Scientist: We start with a 92-residue minibinder against GcrE from Corynebacterium.

Target: MTVTAQPPMPDEPSEDVPSAPDMSIDAEALLLCALLWMNEGTATTRFIVEYLDPKDFYNPAYGRLFAIIAEHLSEGGLVHPATIAGRISQSGTTQPWPGRGYQMFIADIVHLNARPEQAHWYAEQVLATSYRRQFHRMAEVLVHTAEHAPEDALFETLLKHGRSQRAAWKRRTDFAISIRGIDK

Starting binder: MSKKFKKMTREEKEEAIEELEEGIDKLGKQVKKGYKKLDKLAEIPDSELSEKERAKQQKALNKVIQKAYKQQGKNRKKIAELYELIDAEDAN

The two are predicted to dock like this:
Amino acid sequence: MTVTAQPPMPDEPSEDVPSAPDMSIDAEALLLCALLWMNEGTATTRFIVEYLDPKDFYNPAYGRLFAIIAEHLSEGGLVHPATIAGRISQSGTTQPWPGRGYQMFIADIVHLNARPEQAHWYAEQVLATSYRRQFHRMAEVLVHTAEHAPEDALFETLLKHGRSQRAAWKRRTDFAISIRGIDK
Amino acid sequence: MSKKFKKMTREEKEEAIEELEEGIDKLGKQVKKGYKKLDKLAEIPDSELSEKERAKQQKALNKVIQKAYKQQGKNRKKIAELYELIDAEDAN
């Protein structure tokens, strides 16, 4: 058995795996697919764009597309693959997109079999992996702090980053509560 | 919501979803092929393809792409309606 730094079996939740991506099981890609076909703003869509940030996406191109979708929604725009592609075209294309450009990038995403009614589950997974990456980043800072900071600063640095991480956890919890409240 | 879907059995709804998903896959390949043709068309120099003929071919390709996206949207709407019915059956 070959084990990576992220070694879980395929059926385990929330592990980042640094291998070639399979879009069909990538929660970030599935979320974007679901958002592109939601046609109209729903309560679910509004909570997703409210609680998620482009930086929650491990793949920067997915985060960038999310930001464009969120902005389009905030302006009252109809979200559809063609309208988002048109928005990107109208904004100018000086920033590169992966592969053959934004049109093919969108086409690959919307080709996925995401279920629009499961968008909140995809979003929860995106938040979960973002939280784990943020936690890992905090751990690296704490190791550096332990090696280099004055002894009398160590506890306050721990508390500062702990408070930040608690806020990140609360954001996930608040999203889940908001989604559960939609059925009311 | 299609009245046709409400009359379907659970198995018929699941089969319809699979057919609609296969349609989305086929249409997705058509969209990607259309964009590849647009890229190739853009690479042909004006000395080899008049501006009028380039515009004509671009319009035709974009129409094919738009039609494929429109049909994908229709298929996804039907899939969502079918799942809504399946979910209602499971709640009862």

How does it sit?

Colleague: Binder helices 2 and 3 lie against a patch of target helix and loop formed mainly by W37, P81 and the stretch from Q103 to R115. All structures and outcomes here come from computational prediction rather than measurement, so real binding may differ.

Scientist: The first round is R76Y, on binder helix 3. The arginine rests against target W37 and hydrogen-bonds to the backbone of V110, L112 and A114. How would you describe the impact on binding?

Colleague: Strongly negative, most likely. The model finds no reliable placement for the binder. Arginine can donate hydrogen bonds to several backbone carbonyls at once, which tyrosine cannot, and this design probably depends on that.

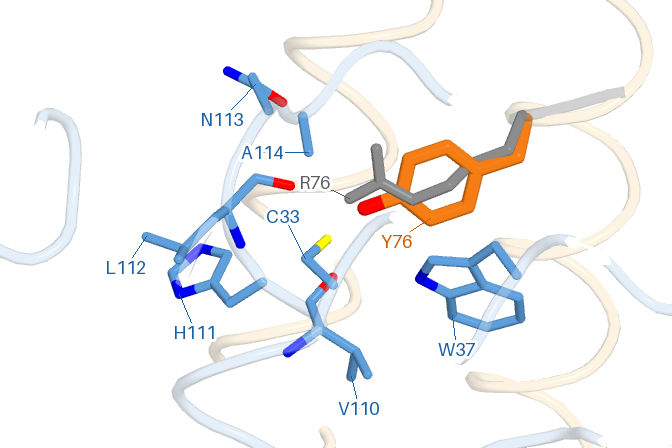
R76Y overlaid on the parent's pose near target W37, V110, L112 and A114, with the old side chain gray, the new one orange and target residues blue. Here and below, any dashes link polar atoms that lie close in one sampled model; the text follows the consensus of the predictions, so the two can differ.

Scientist: Binder Q72, also on helix 3, lies against target W37. Which direction does binding move with Q72S?

Colleague: Upward, in the prediction. Serine keeps the W37 contact and hydrogen-bonds to target H111. Binder I24 and V31 now meet H111, and Y69 reaches W37, although the hydrogen bonds from binder D25 to H111 and R76 to A114 disappear. The smaller side chain may let the helices settle closer. This becomes the parent sequence.

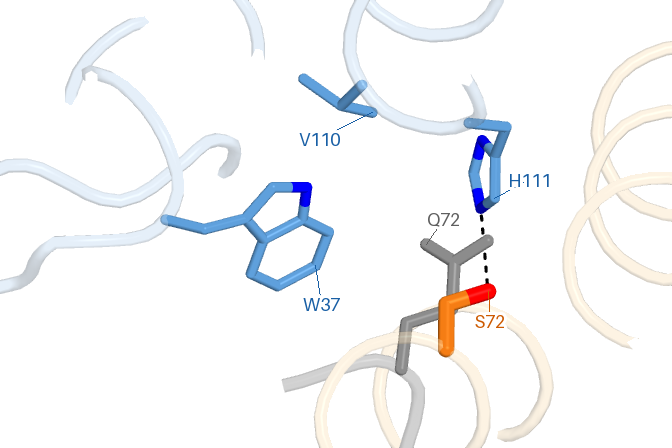
Q72S with target W37, V110 and H111.

Scientist: In this parent, binder R76 still touches target W37 and bonds to the V110 and L112 backbone. Would ordering R76Y now give me a better binder?

Colleague: No, a far worse one is predicted, with no dependable pose. Those backbone bonds apparently still matter.

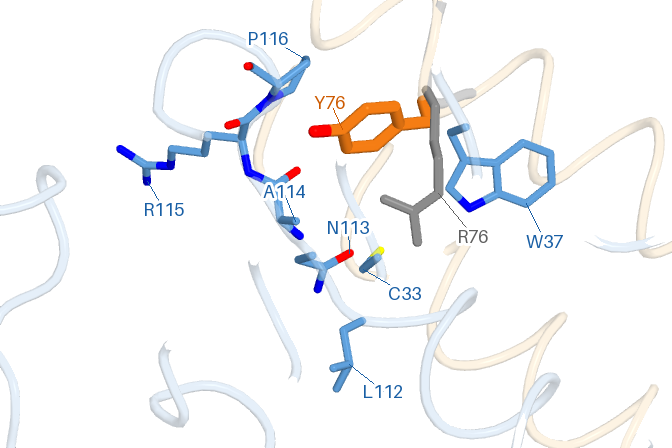
R76Y overlaid on the parent's pose near target W37, L112 and P116.

Scientist: Binder I79, on helix 3, has no consistent contact with the target. Is I79R a stronger binder than the parent sequence?

Colleague: No, it is predicted to be about equivalent. Arginine hydrogen-bonds to target N113 and the A114 backbone, and helix 2 gains packing on A107 and D108. However, binder I24 and V31 leave H111, and S72 loses its bond there. The gains and losses may cancel, and the parent stays.

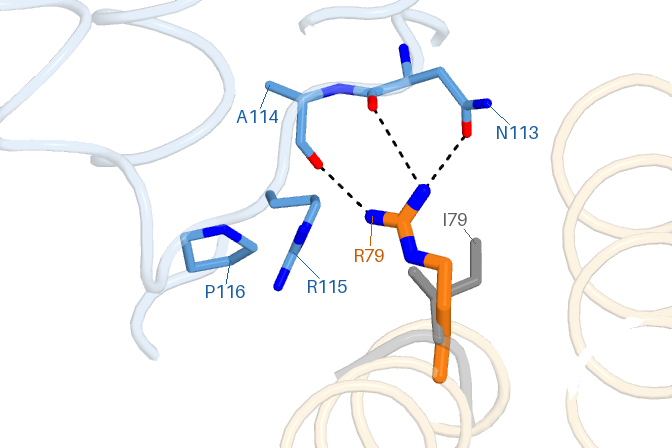
I79R with target N113, A114 and R115.

Scientist: Next is I24V/K32E, on helix 2. Binder I24 touches target H111, while K32 lies against M104 and forms a salt bridge with D108. What is the impact?

Colleague: Very negative, most likely, with no convincing pose. Glutamate would put a negative charge beside D108, a plausible cause, but the shorter valine could contribute too.

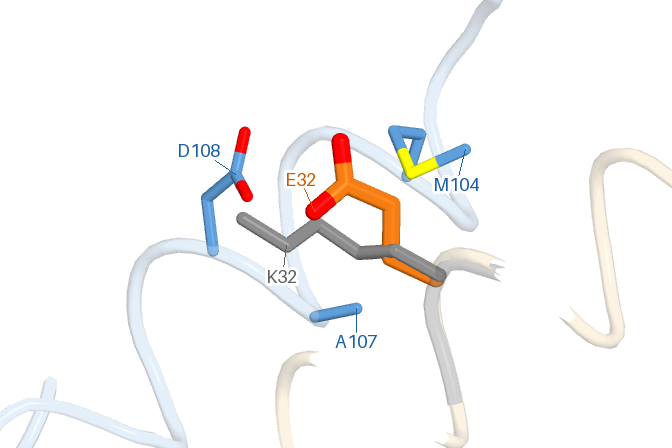
K32E overlaid on the parent's pose near target M104, A107 and D108.

Scientist: Binder D25 grazes target H111 and N113, D39 forms a salt bridge with R100, and R76 holds the loop backbone beside W37. Which way does D25Y/D39E/R76I move binding?

Colleague: Sharply downward, the model suggests, and the binder's placement becomes uncertain. Isoleucine's side chain cannot replace arginine's hydrogen bonds, though the three mutations can't be judged separately.

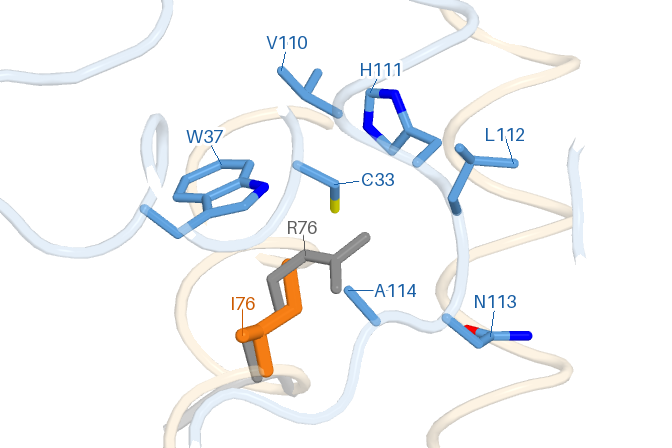
R76I overlaid on the parent's pose near target W37, V110 and L112.

Scientist: Binder E21, on helix 2, rests against target N113. Would ordering E21I give me a better binder?

Colleague: No, expect an equivalent one, so the parent stays. Isoleucine touches N113 as well, suggesting that the charge isn't essential here. Elsewhere, binder R76 regains its bond to A114 and D87 moves away from the like-charged target E117, but S72 loses its bond to H111.

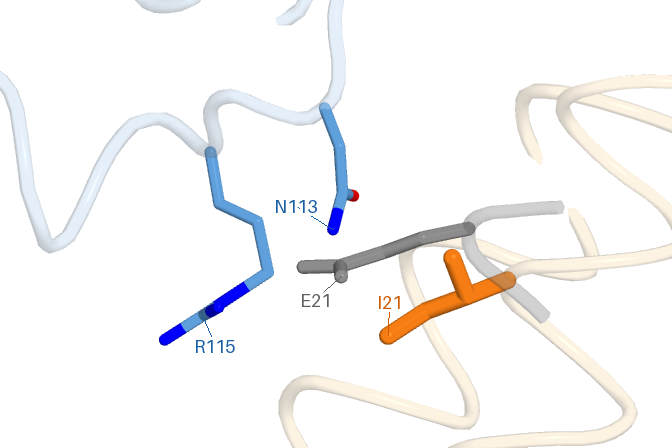
E21I with target N113 and R115.

Scientist: Binder D25 only brushes target H111 and N113, whereas Y69, on helix 3, nestles among W37, P81, V110 and H111. Is D25R/Y69V stronger than the parent?

Colleague: No, much weaker by prediction, with no settled pose. Valine probably leaves much of the tyrosine's space empty, although the charge reversal at 25 may also hurt.

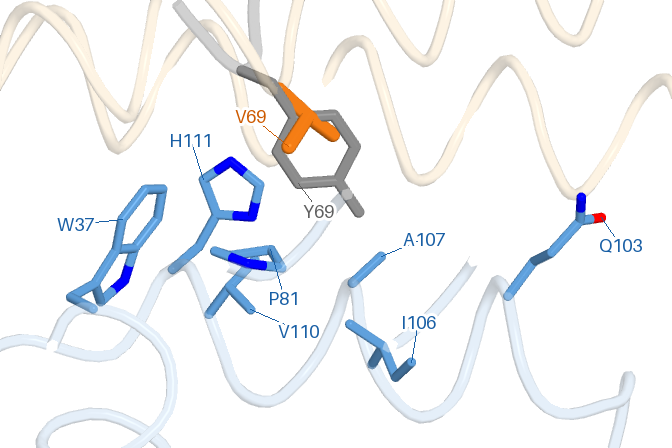
Y69V with target W37, P81, V110 and H111.

Scientist: What impact does K32Y have, replacing the binder lysine that contacts target M104 and pairs with D108?

Colleague: Negative, most likely, and the pose is unreliable. Tyrosine could in principle pack against methionine, but it can't form the salt bridge. Both substitutions here remove the positive charge, which suggests that it matters.

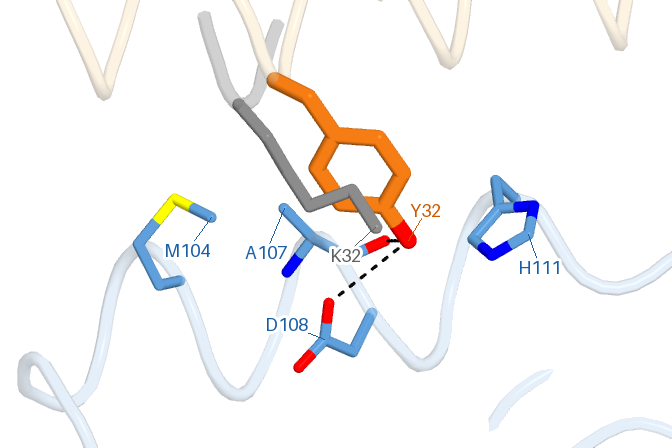
K32Y overlaid on the parent's pose near target M104 and D108.

Scientist: Y69W changes the binder ring that sits among target W37, P81, V110 and H111. Where does binding go?

Colleague: Far downward, as modelled, with no trustworthy placement. Tryptophan may be too bulky or differently shaped for this space, so being aromatic seems insufficient.

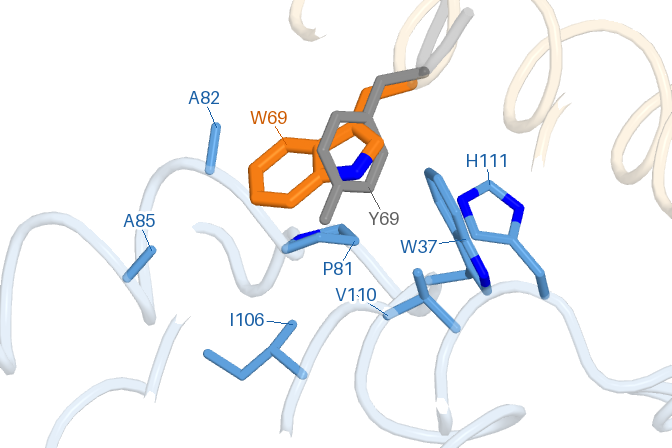
Y69W overlaid on the parent's pose near target W37, P81, V110 and H111.

Scientist: L27A/Y69T changes that same tyrosine and a helix 2 leucine that just skims target H111. Would ordering it give me a better binder?

Colleague: No, a worse one is expected. Alanine still skims H111, but threonine only grazes W37 and H111, and binder S72 loses its contact with W37. Lost packing at 69 is the likelier cause, though L27A could affect the binder's own fold.

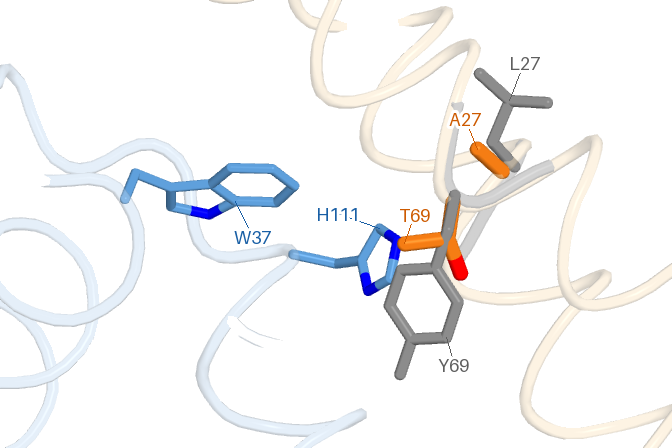
L27A/Y69T near target W37 and H111, with the old binder overlaid on the new pose.

Scientist: Now R76Y/A80Q. Binder R76 contacts target W37 and the V110 and L112 backbone, while A80, a helical turn away, has no steady contact. Is this stronger than the parent?

Colleague: Yes, predicted to be much stronger, and it becomes the parent sequence. Y76 packs against target C33 and W37, and Q80 reaches P116. R76Y alone fares badly in the same background, so A80Q makes the difference there, though it isn't tested by itself. Packing on both W37 and P116 may compensate for the lost backbone bonds.

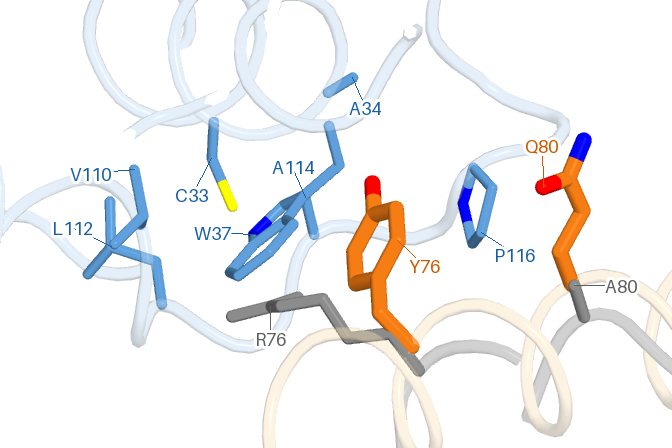
R76Y/A80Q with target C33, W37 and P116.

Scientist: Binder I24 touches target H111, and Q80 now touches P116. How would you describe the impact of I24V/Q80L?

Colleague: Strongly negative, most likely. The binder adopts a different pose, in which neither new residue keeps a steady contact. The contacts don't reveal which mutation drives the shift.

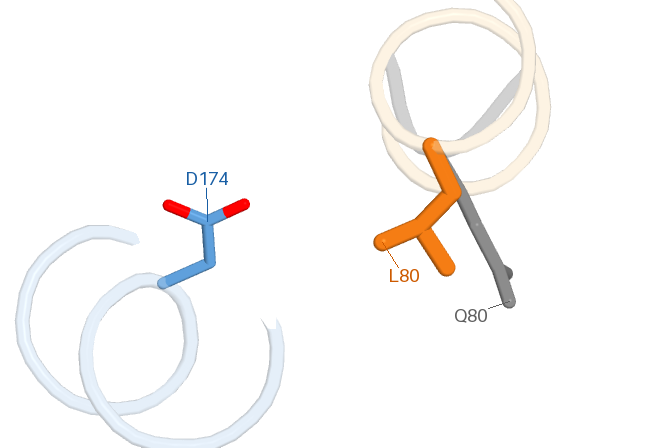
Q80L near target D174, with the old binder overlaid on the new pose.

Scientist: Binder I24 lies against target H111, G73 on helix 3 just brushes W37, and I79 grazes P116. Which direction does binding move with I24T/G73A/I79R?

Colleague: Well upward in the prediction, making this the parent sequence. T24 contacts H111 and N113, A73 packs against W37, and R79 meets N113 while hydrogen-bonding to the A114 backbone. Binder E21 also gains a backbone hydrogen bond with N113, and Y83 reaches P116. Alanine may fill a gap and steady the helix, while arginine may restore the backbone grip R76 once supplied. No single mutation can take the credit, and I79R alone is neutral in the earlier parent.

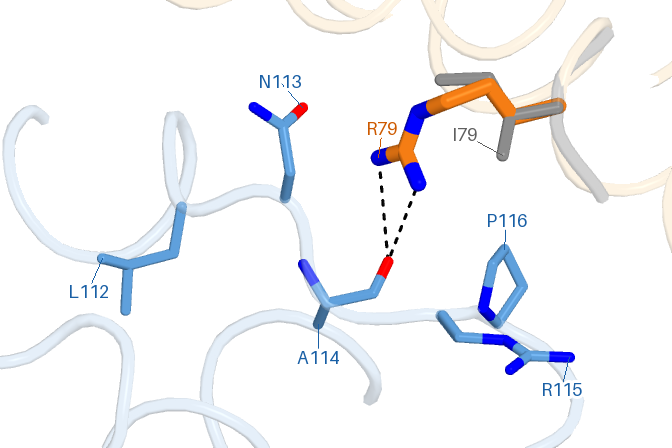
I79R with target N113, A114 and P116.

Scientist: Binder V31 touches target H111, Y35 rests on Q103 and M104, and Q80 on P116. Would ordering V31W/Y35K/Q80V give me a better binder?

Colleague: No, a far worse one is expected, without a credible pose. Tryptophan may crowd H111, lysine gives up a broad ring, and valine may fall short of P116. Any of these could be responsible.

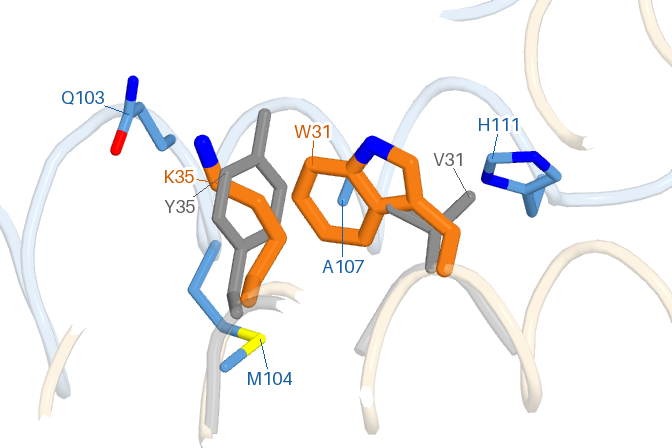
V31W/Y35K overlaid on the parent's pose near target Q103, M104 and H111.

Scientist: Which design is best overall?

Colleague: The one carrying I24T/Q72S/G73A/R76Y/I79R/A80Q. It is predicted to bind far better than the start, with a confidently modelled interface.

Final binder: MSKKFKKMTREEKEEAIEELEEGTDKLGKQVKKGYKKLDKLAEIPDSELSEKERAKQQKALNKVIQKAYKQSAKNYKKRQELYELIDAEDAN

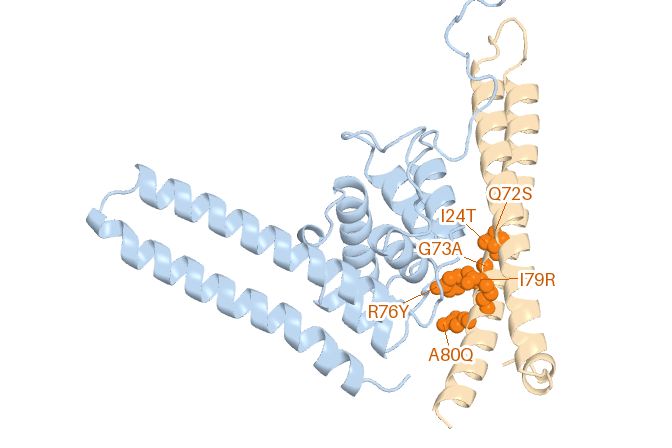
The final complex, with the target pale blue, the binder pale orange and side chains that differ from the start as orange spheres.

Scientist: So what does this target want from a binder?

Colleague: The predictions favor close packing around target W37 and H111. On binder helix 3, that means tyrosine at 69, a small polar serine at 72 and, in the best combination, alanine at 73. Position 76 suits arginine bonding to the loop backbone, or tyrosine when Q80 accompanies it against P116. In the best design, R79 bonds to that backbone and Y83 covers R115 and P116.

On binder helix 2, the predictions favor a positive K32 opposite target D108. The best design also has T24 and V31 against H111, Y35 against Q103 and M104, and D39 paired with R100, though none is tested alone.

They argue against larger or smaller residues at 69, losing the charge at 32, and replacing R76 without support nearby. Hydrophobic replacements for Q80 also fare badly, though both come with other mutations.